# Redesigning a minibinder against 4-hydroxybenzoyl-CoA thioesterase

The target was a bacterial 4-hydroxybenzoyl-CoA thioesterase.

Target sequence: MWEGTLPPCMIYDHLFRVRYAETDQMGVAHHAVYLVWFEMARVEWIRALGFPWGDIEASGYAQAVHQTHLNYRRPARFDQLLVMRVALVEMRGPRMRFGYRLHDAADFDQHSDDAETLSFGSIELVWVTRDGRPTRLPKDHPANTMFASMPAHPDWDA

Starting binder: SPPQHQLSVVRVKRNEDGELVLRFNGQDFVIKPEMNPYFELDDFYMAVLENHGDGTYTLLAVKPR

Predicted structure:
Amino acid sequence: MWEGTLPPCMIYDHLFRVRYAETDQMGVAHHAVYLVWFEMARVEWIRALGFPWGDIEASGYAQAVHQTHLNYRRPARFDQLLVMRVALVEMRGPRMRFGYRLHDAADFDQHSDDAETLSFGSIELVWVTRDGRPTRLPKDHPANTMFASMPAHPDWDA
Amino acid sequence: SPPQHQLSVVRVKRNEDGELVLRFNGQDFVIKPEMNPYFELDDFYMAVLENHGDGTYTLLAVKPR
């Protein structure tokens, strides 16, 4: 069995279900909750790689959102099971950009590369100190070593 | 260049021969006994796949999500 250490991965899939609180009276997800879903996918990916976000923050570094890009093609609805795909687009200095693609889990399981994309987007984040000043992770910070080893997917930029 | 790994959500099922399989990219992969874990059928799991860069993949592990 392969355990103990996960190698850096190129794409991470985050499975989740749309909640009542996220929808309007017609059961359609509000456009702003997609940003929450993007964040959840990224945070859970980095946790799976061994770096819970709370531990990175305890070391004195956080990320602030600098830019978001979202494209909506099909609605997401209450109780729908979804897969959010996340990949690193680029890491440059204090900035990291992630790309996101959202799929219905049933369609995704059946057509993983050709599954209909319900929505897609990207988020650029900036490393900051506790007082909000732009910074970068030190080169010897373990999370920086992990991020630096991730494959980049510039074709996922939105 | 080193192999590229991918963490993908998959559903585990049984094929006609009774083997545990998962589907990724339209293709079924047999889950080997040494990849154990204990599975609930029709639940979702995390597959660790090696991407060879030519459209082919090797299943390395299956883990709880």

Every structure and every effect on binding here was computed rather than measured.

## 1. Q4Y, H5L and Q6L

When Q4Y, H5L and Q6L went into the first strand, we saw tighter predicted binding. Y4 moved to the target's C9 and I11, and the binder's L6 stayed against I11. L5 lay against target W2, P7 and P8, its backbone pairing with C9 and I11 instead of M10. Greasier side chains probably suited this nonpolar stretch, though none could be credited alone. This variant became the parent.

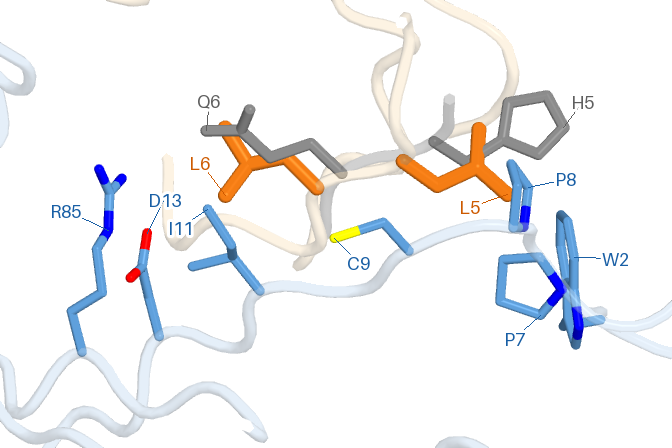
H5L and Q6L near target W2, P7, P8, C9 and I11, with old side chains gray, new ones orange and target residues blue. Each close-up shows one of several predicted models, with close polar atoms joined by dashes; the text goes by what most predictions agree on, which may be fewer bonds.

## 2. F44L

The binder received F44L in strand 4, and predicted binding declined. Phenylalanine had covered the target's L15 and L81, whereas leucine only grazed L15. Hydrophobicity apparently was not enough without the ring's reach.

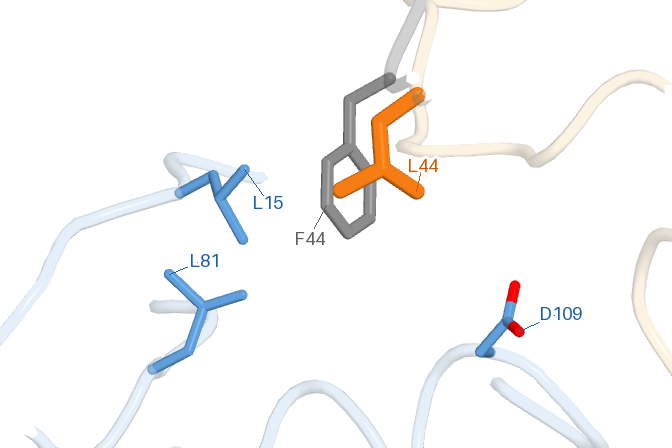
F44L beside target L15 and L81.

## 3. S8P

S8P, in strand 1, amounted to a downgrade in modelled binding. Serine had hydrogen-bonded to the target's D13, while proline merely brushed D13 and R85. Proline has no hydrogen-bond donor and fits strands poorly, and either could have mattered.

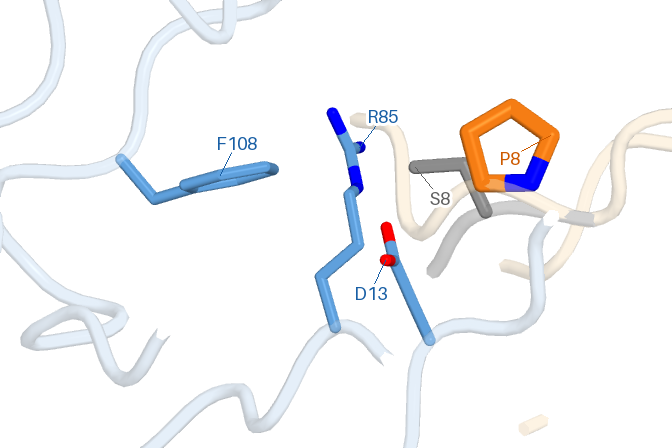
S8P near target D13, R85 and F108.

## 4. Y4I, F44T and M46Y

Bearing Y4I, F44T and M46Y, the binder was predicted to bind less strongly. I4 kept the target's I11 but lost C9, while Y46, in strand 4, kept target Y12 and added A48. T44 scarcely reached target L15 and lost L81, echoing F44L and making the missing ring a likely contributor.

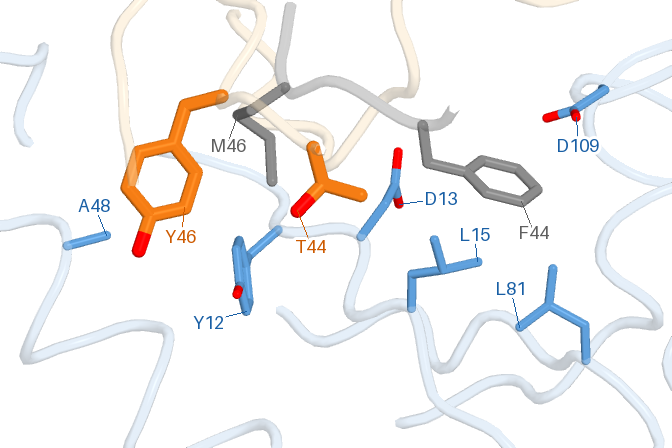
M46Y and F44T near target Y12, L15, A48 and L81.

## 5. L7F, N36E and V48K

With L7F, N36E and V48K introduced, we saw much tighter predicted binding. F7 preserved strand 1's backbone pairing with the target's I11 and D13, stayed against Y12 and traded M10 for the helical A48. K48, in strand 4, lay against target W2, where valine had made no lasting contact in the parent. Position 36, in the helix, remained off the interface. The longer reach of F7 and K48 plausibly helped, and all three changes entered the new parent.

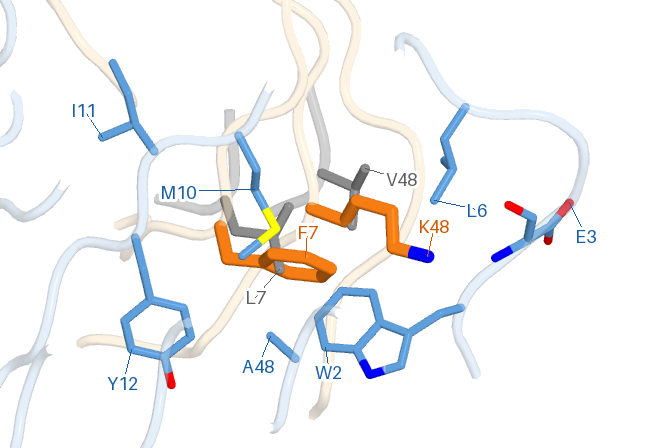
L7F and V48K near target W2, M10, Y12 and A48.

## 6. Y4T

The next change was Y4T, and the computed outcome was a decline in binding. Tyrosine had rested on the target's I11, but threonine found no stable partner, suggesting that a small polar residue could not cover this nonpolar spot.

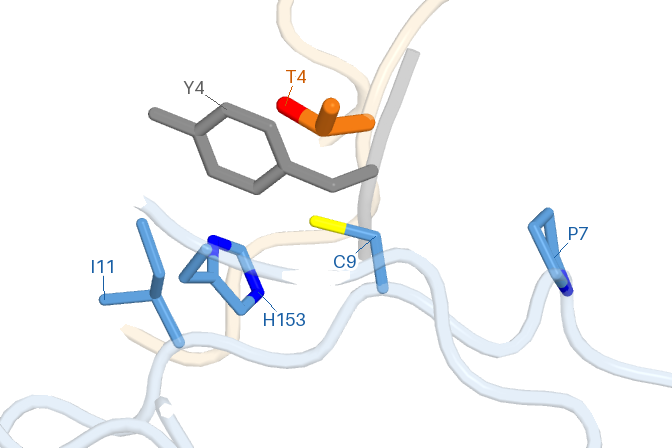
Y4T near target P7, C9 and I11.

## 7. L5I, K13G and R23S

Together, L5I, K13G and R23S were a downgrade to predicted binding. I5 touched the target's P7 in place of its L6 and C9. In strand 2, R23 had leaned on target D109, which serine hardly reached, and G13 lost lysine's glancing contact there. Removing positive charge near that aspartate may have been the cost.

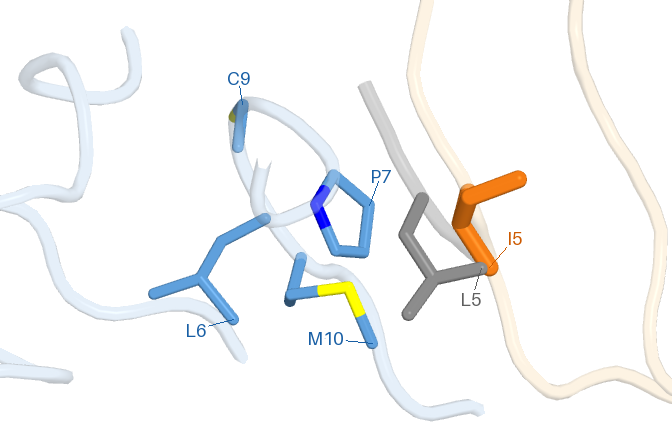
L5I among target L6, P7, C9 and M10.

## 8. F24H

Carrying F24H in strand 2, the binder was predicted to bind more strongly. Phenylalanine had simply rested against the target's S112, whereas histidine hydrogen-bonded to it. The neighbouring N25 rearranged its own bonding to S112, and F7 gained contact with target L49. A polar ring seemed the better match for this polar loop, and the variant became the parent.

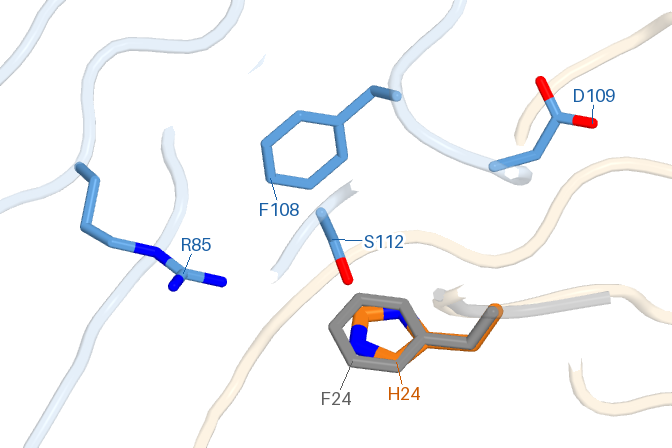
F24H near target F108, D109 and S112.

## 9. K13E, N25F and Y57L

On introducing K13E, N25F and Y57L, we saw far looser predicted binding. The binder's loop residue N25 had hydrogen-bonded with the target's D109, S112 and D113. Phenylalanine exchanged that network for packing and a backbone bond to target F108. L57, in strand 5, lost tyrosine's bond to target D113, and E13 put negative charge beside D109. Any of these could have hurt.

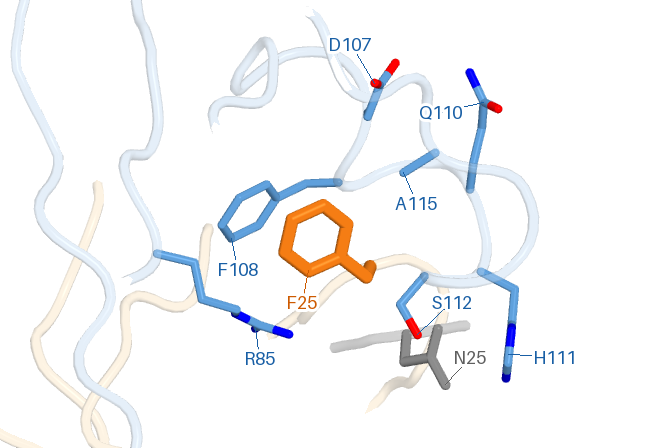
N25F near target D107, F108, S112 and A115.

## 10. S8R, R11F and K48W

The binder took on S8R, R11F and K48W, and predicted binding declined steeply. In the parent, S8 hydrogen-bonded to target D13, R11 formed a salt bridge with target D109, and K48 lay on target W2. The variant could not be placed reliably, so loss of those interactions remained only a possible explanation.

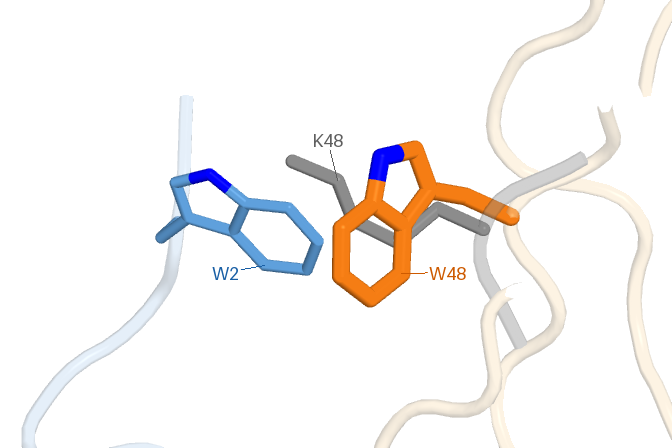
K48W beside target W2, with the variant laid onto the parent's pose.

## 11. Y4V, R11I and G55F

Y4V, R11I and G55F made for a severe downgrade in modelled binding. Y4 had covered the target's M10 and I11, and R11 had bonded to target D109 and the A106 backbone, while the loop residue G55 had no regular partner. Again no trustworthy pose emerged. This variant and the previous one both removed R11, which implicated it without isolating it.

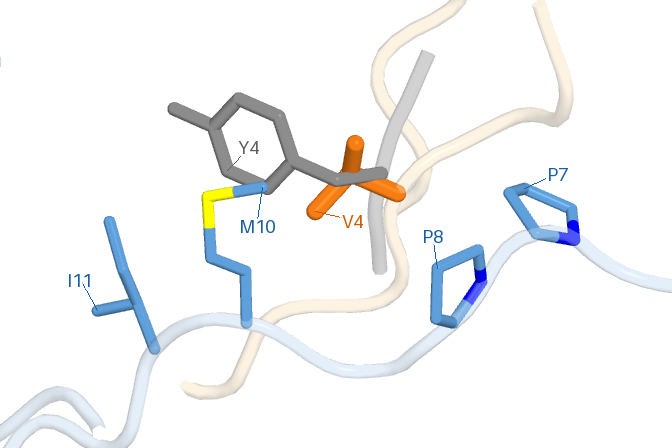
Y4V near target M10 and I11, superimposed on the parent's pose.

## 12. N25D

With N25D alone, the binder was predicted to bind far less strongly. Aspartate still bonded to the target's S112 but lost asparagine's links to D109 and D113, and the binder's H24 also let go of S112. Since size hardly changed, the likely trouble was swapping a hydrogen-bond donor for a negative charge beside an acidic loop.

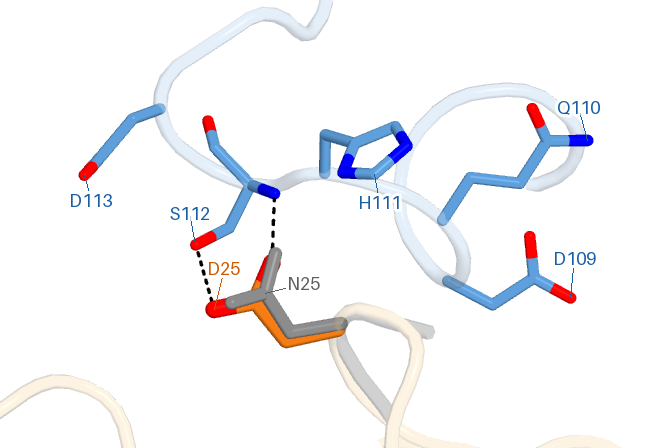
N25D near target D109, H111, S112 and D113.

## 13. F44I

When F44I was introduced, we saw much looser computed binding. The ring had spanned the target's L15, L81 and A105, but isoleucine only skimmed the leucines. Like leucine and threonine before it, it appeared too short for this patch.

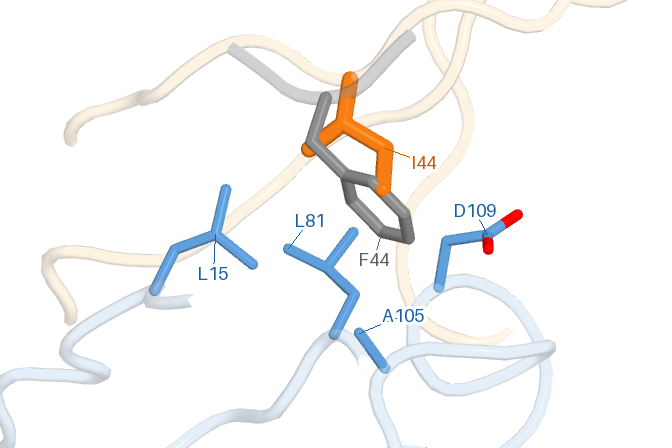
F44I near target L15, L81 and A105.

## 14. L5P, F7L and E50F

The changes were L5P, F7L and E50F, and predicted binding stayed about level. P5 kept a backbone bond to target M10. L7 lost the target's helical W45, A48 and L49 but retained its strand pairing and picked up W2, while F50, in strand 4, lost glutamate's contact with target P7. New contacts from the binder's M46 and A61 to target W2 may have compensated. The parent was retained.

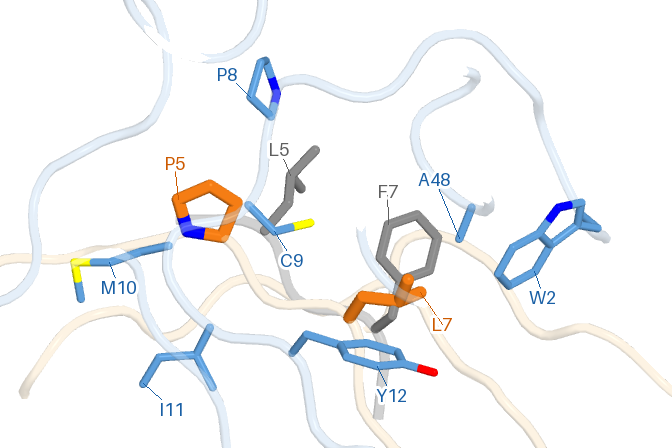
F7L and L5P near target W2, C9, Y12 and A48.

## 15. N25R, Y57H and L60W

N25R, Y57H and L60W proved a major downgrade to predicted binding. R25 found backbone partners in the target's loop but lost D113 and came near the like-charged R85. H57 also lost its hold on target D113. W60, in strand 5, made a new contact with the target's L6, apparently too little to offset the disruption.

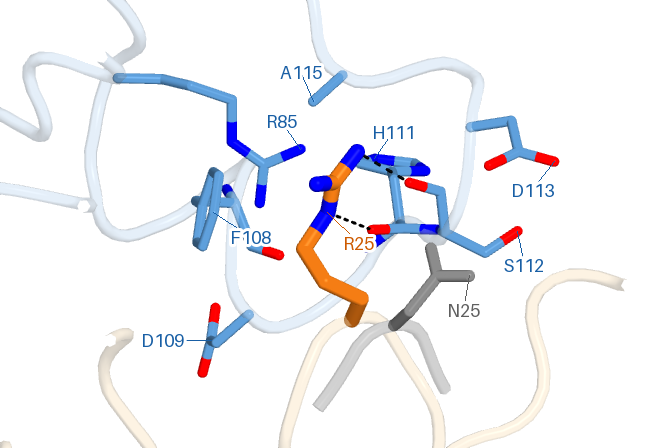
N25R near target R85, F108, S112 and D113.

## 16. P3Y, V9R and Y57F

Bearing P3Y, V9R and Y57F, the binder was expected to bind far more weakly. P3 had touched target P7, V9 had nestled against target L15 and F108, and Y57 had bonded to target D113. Putting a charge into a hydrophobic site and deleting the tyrosine hydroxyl were both plausible causes, but the pose was too uncertain to tell.

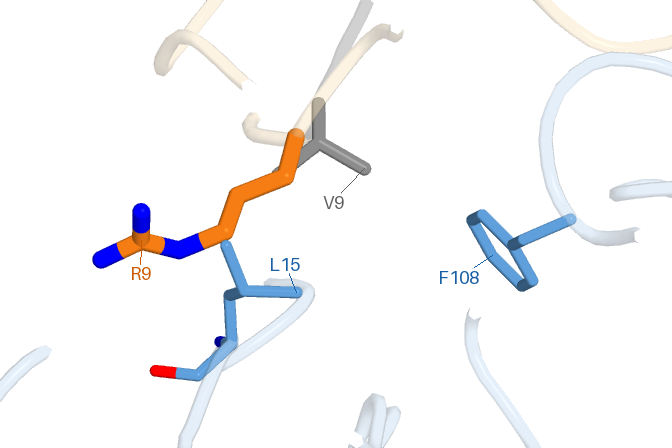
V9R near target L15 and F108, overlaid on the parent's pose.

## 17. L5A

With L5A in place, we saw essentially steady predicted binding. Alanine gave up the target's L6, P7 and P8 but kept contact with C9 and the backbone bond to M10. Side-chain bulk therefore seemed dispensable here. The parent stayed as it was.

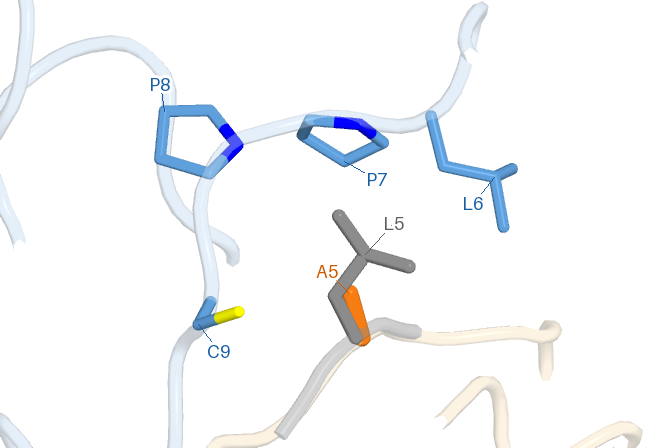
L5A near target L6, P7, P8 and C9.

## 18. R23N, N25D and M46N

The binder acquired R23N, N25D and M46N, and the modelled outcome was a sharp decline in binding. N23 largely withdrew from target D109, D25 held only target S112, and N46 lost methionine's contact with target Y12. The binder also shifted on the target. Given its effect alone, N25D could have explained much of this.

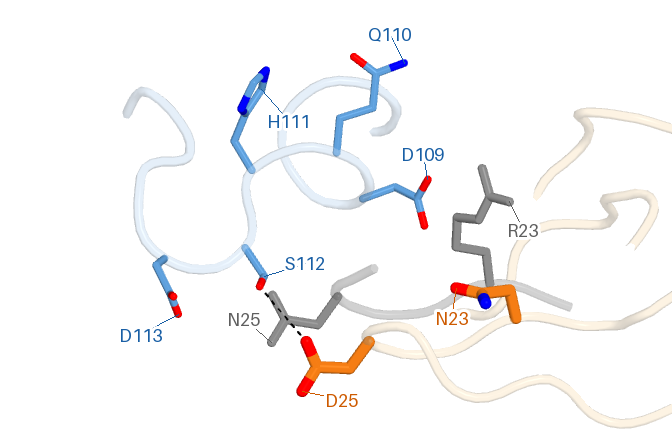
N25D and R23N near target D109, S112 and D113.

## 19. S8K, G26L and E50Y

S8K, G26L and E50Y added up to a large downgrade in predicted binding. K8 lay against the target's F108 instead of bonding to D13. L26 lost the backbone bonds that glycine had made with target D109 and Q110, perhaps because the binder's loop needed glycine's flexibility. Y50 left target P7 and only grazed P8. The whole pose moved, which blurred the individual effects.

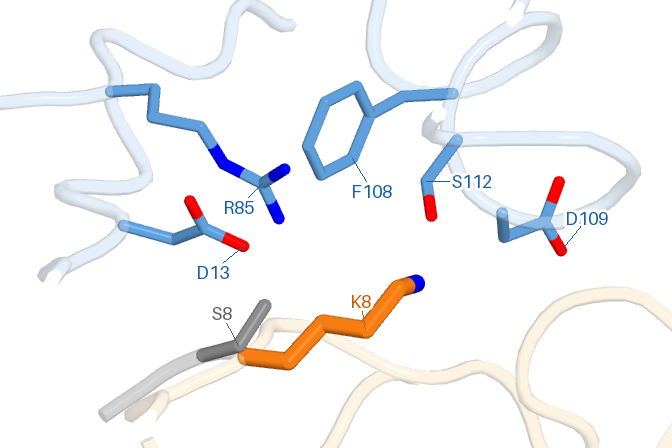
S8K near target D13, R85 and F108.

## The final design and what the target wants

The best design was variant 8, carrying Q4Y, H5L, Q6L, L7F, F24H, N36E and V48K. It was predicted to bind far better than the starting binder, with a confidently modelled interface.

Final binder: SPPYLLFSVVRVKRNEDGELVLRHNGQDFVIKPEMEPYFELDDFYMAKLENHGDGTYTLLAVKPR

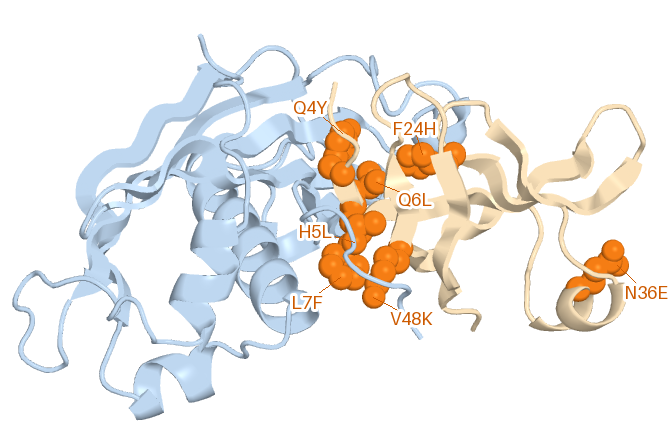
The final complex, with the target pale blue, the binder pale orange and side chains that differ from the start as orange spheres.

The predictions favored a first strand whose backbone paired with the target from P8 to D13 and whose side chains were largely hydrophobic. Tyrosine outperformed threonine at binder position 4, while position 5 tolerated alanine. F7 reached the target's helix, although leucine served in one combination. S8 supplied a hydrogen bond to target D13, and V9 covered target L15 and F108. In strand 4, position 44 did best with phenylalanine over target L15, L81 and A105, and K48 lay against target W2.

At the target's acidic D109–D113 loop, the predictions favored hydrogen bonding and nearby positive charge. Single changes supported the binder's H24 and N25, whereas the case for its R11, R23, G26 and Y57 rested on contacts and combined changes. The clearest things to avoid in the binder were a smaller aliphatic residue at 44, proline at 8, threonine at 4 and aspartate at 25, where every variant that replaced asparagine was predicted to bind far more weakly.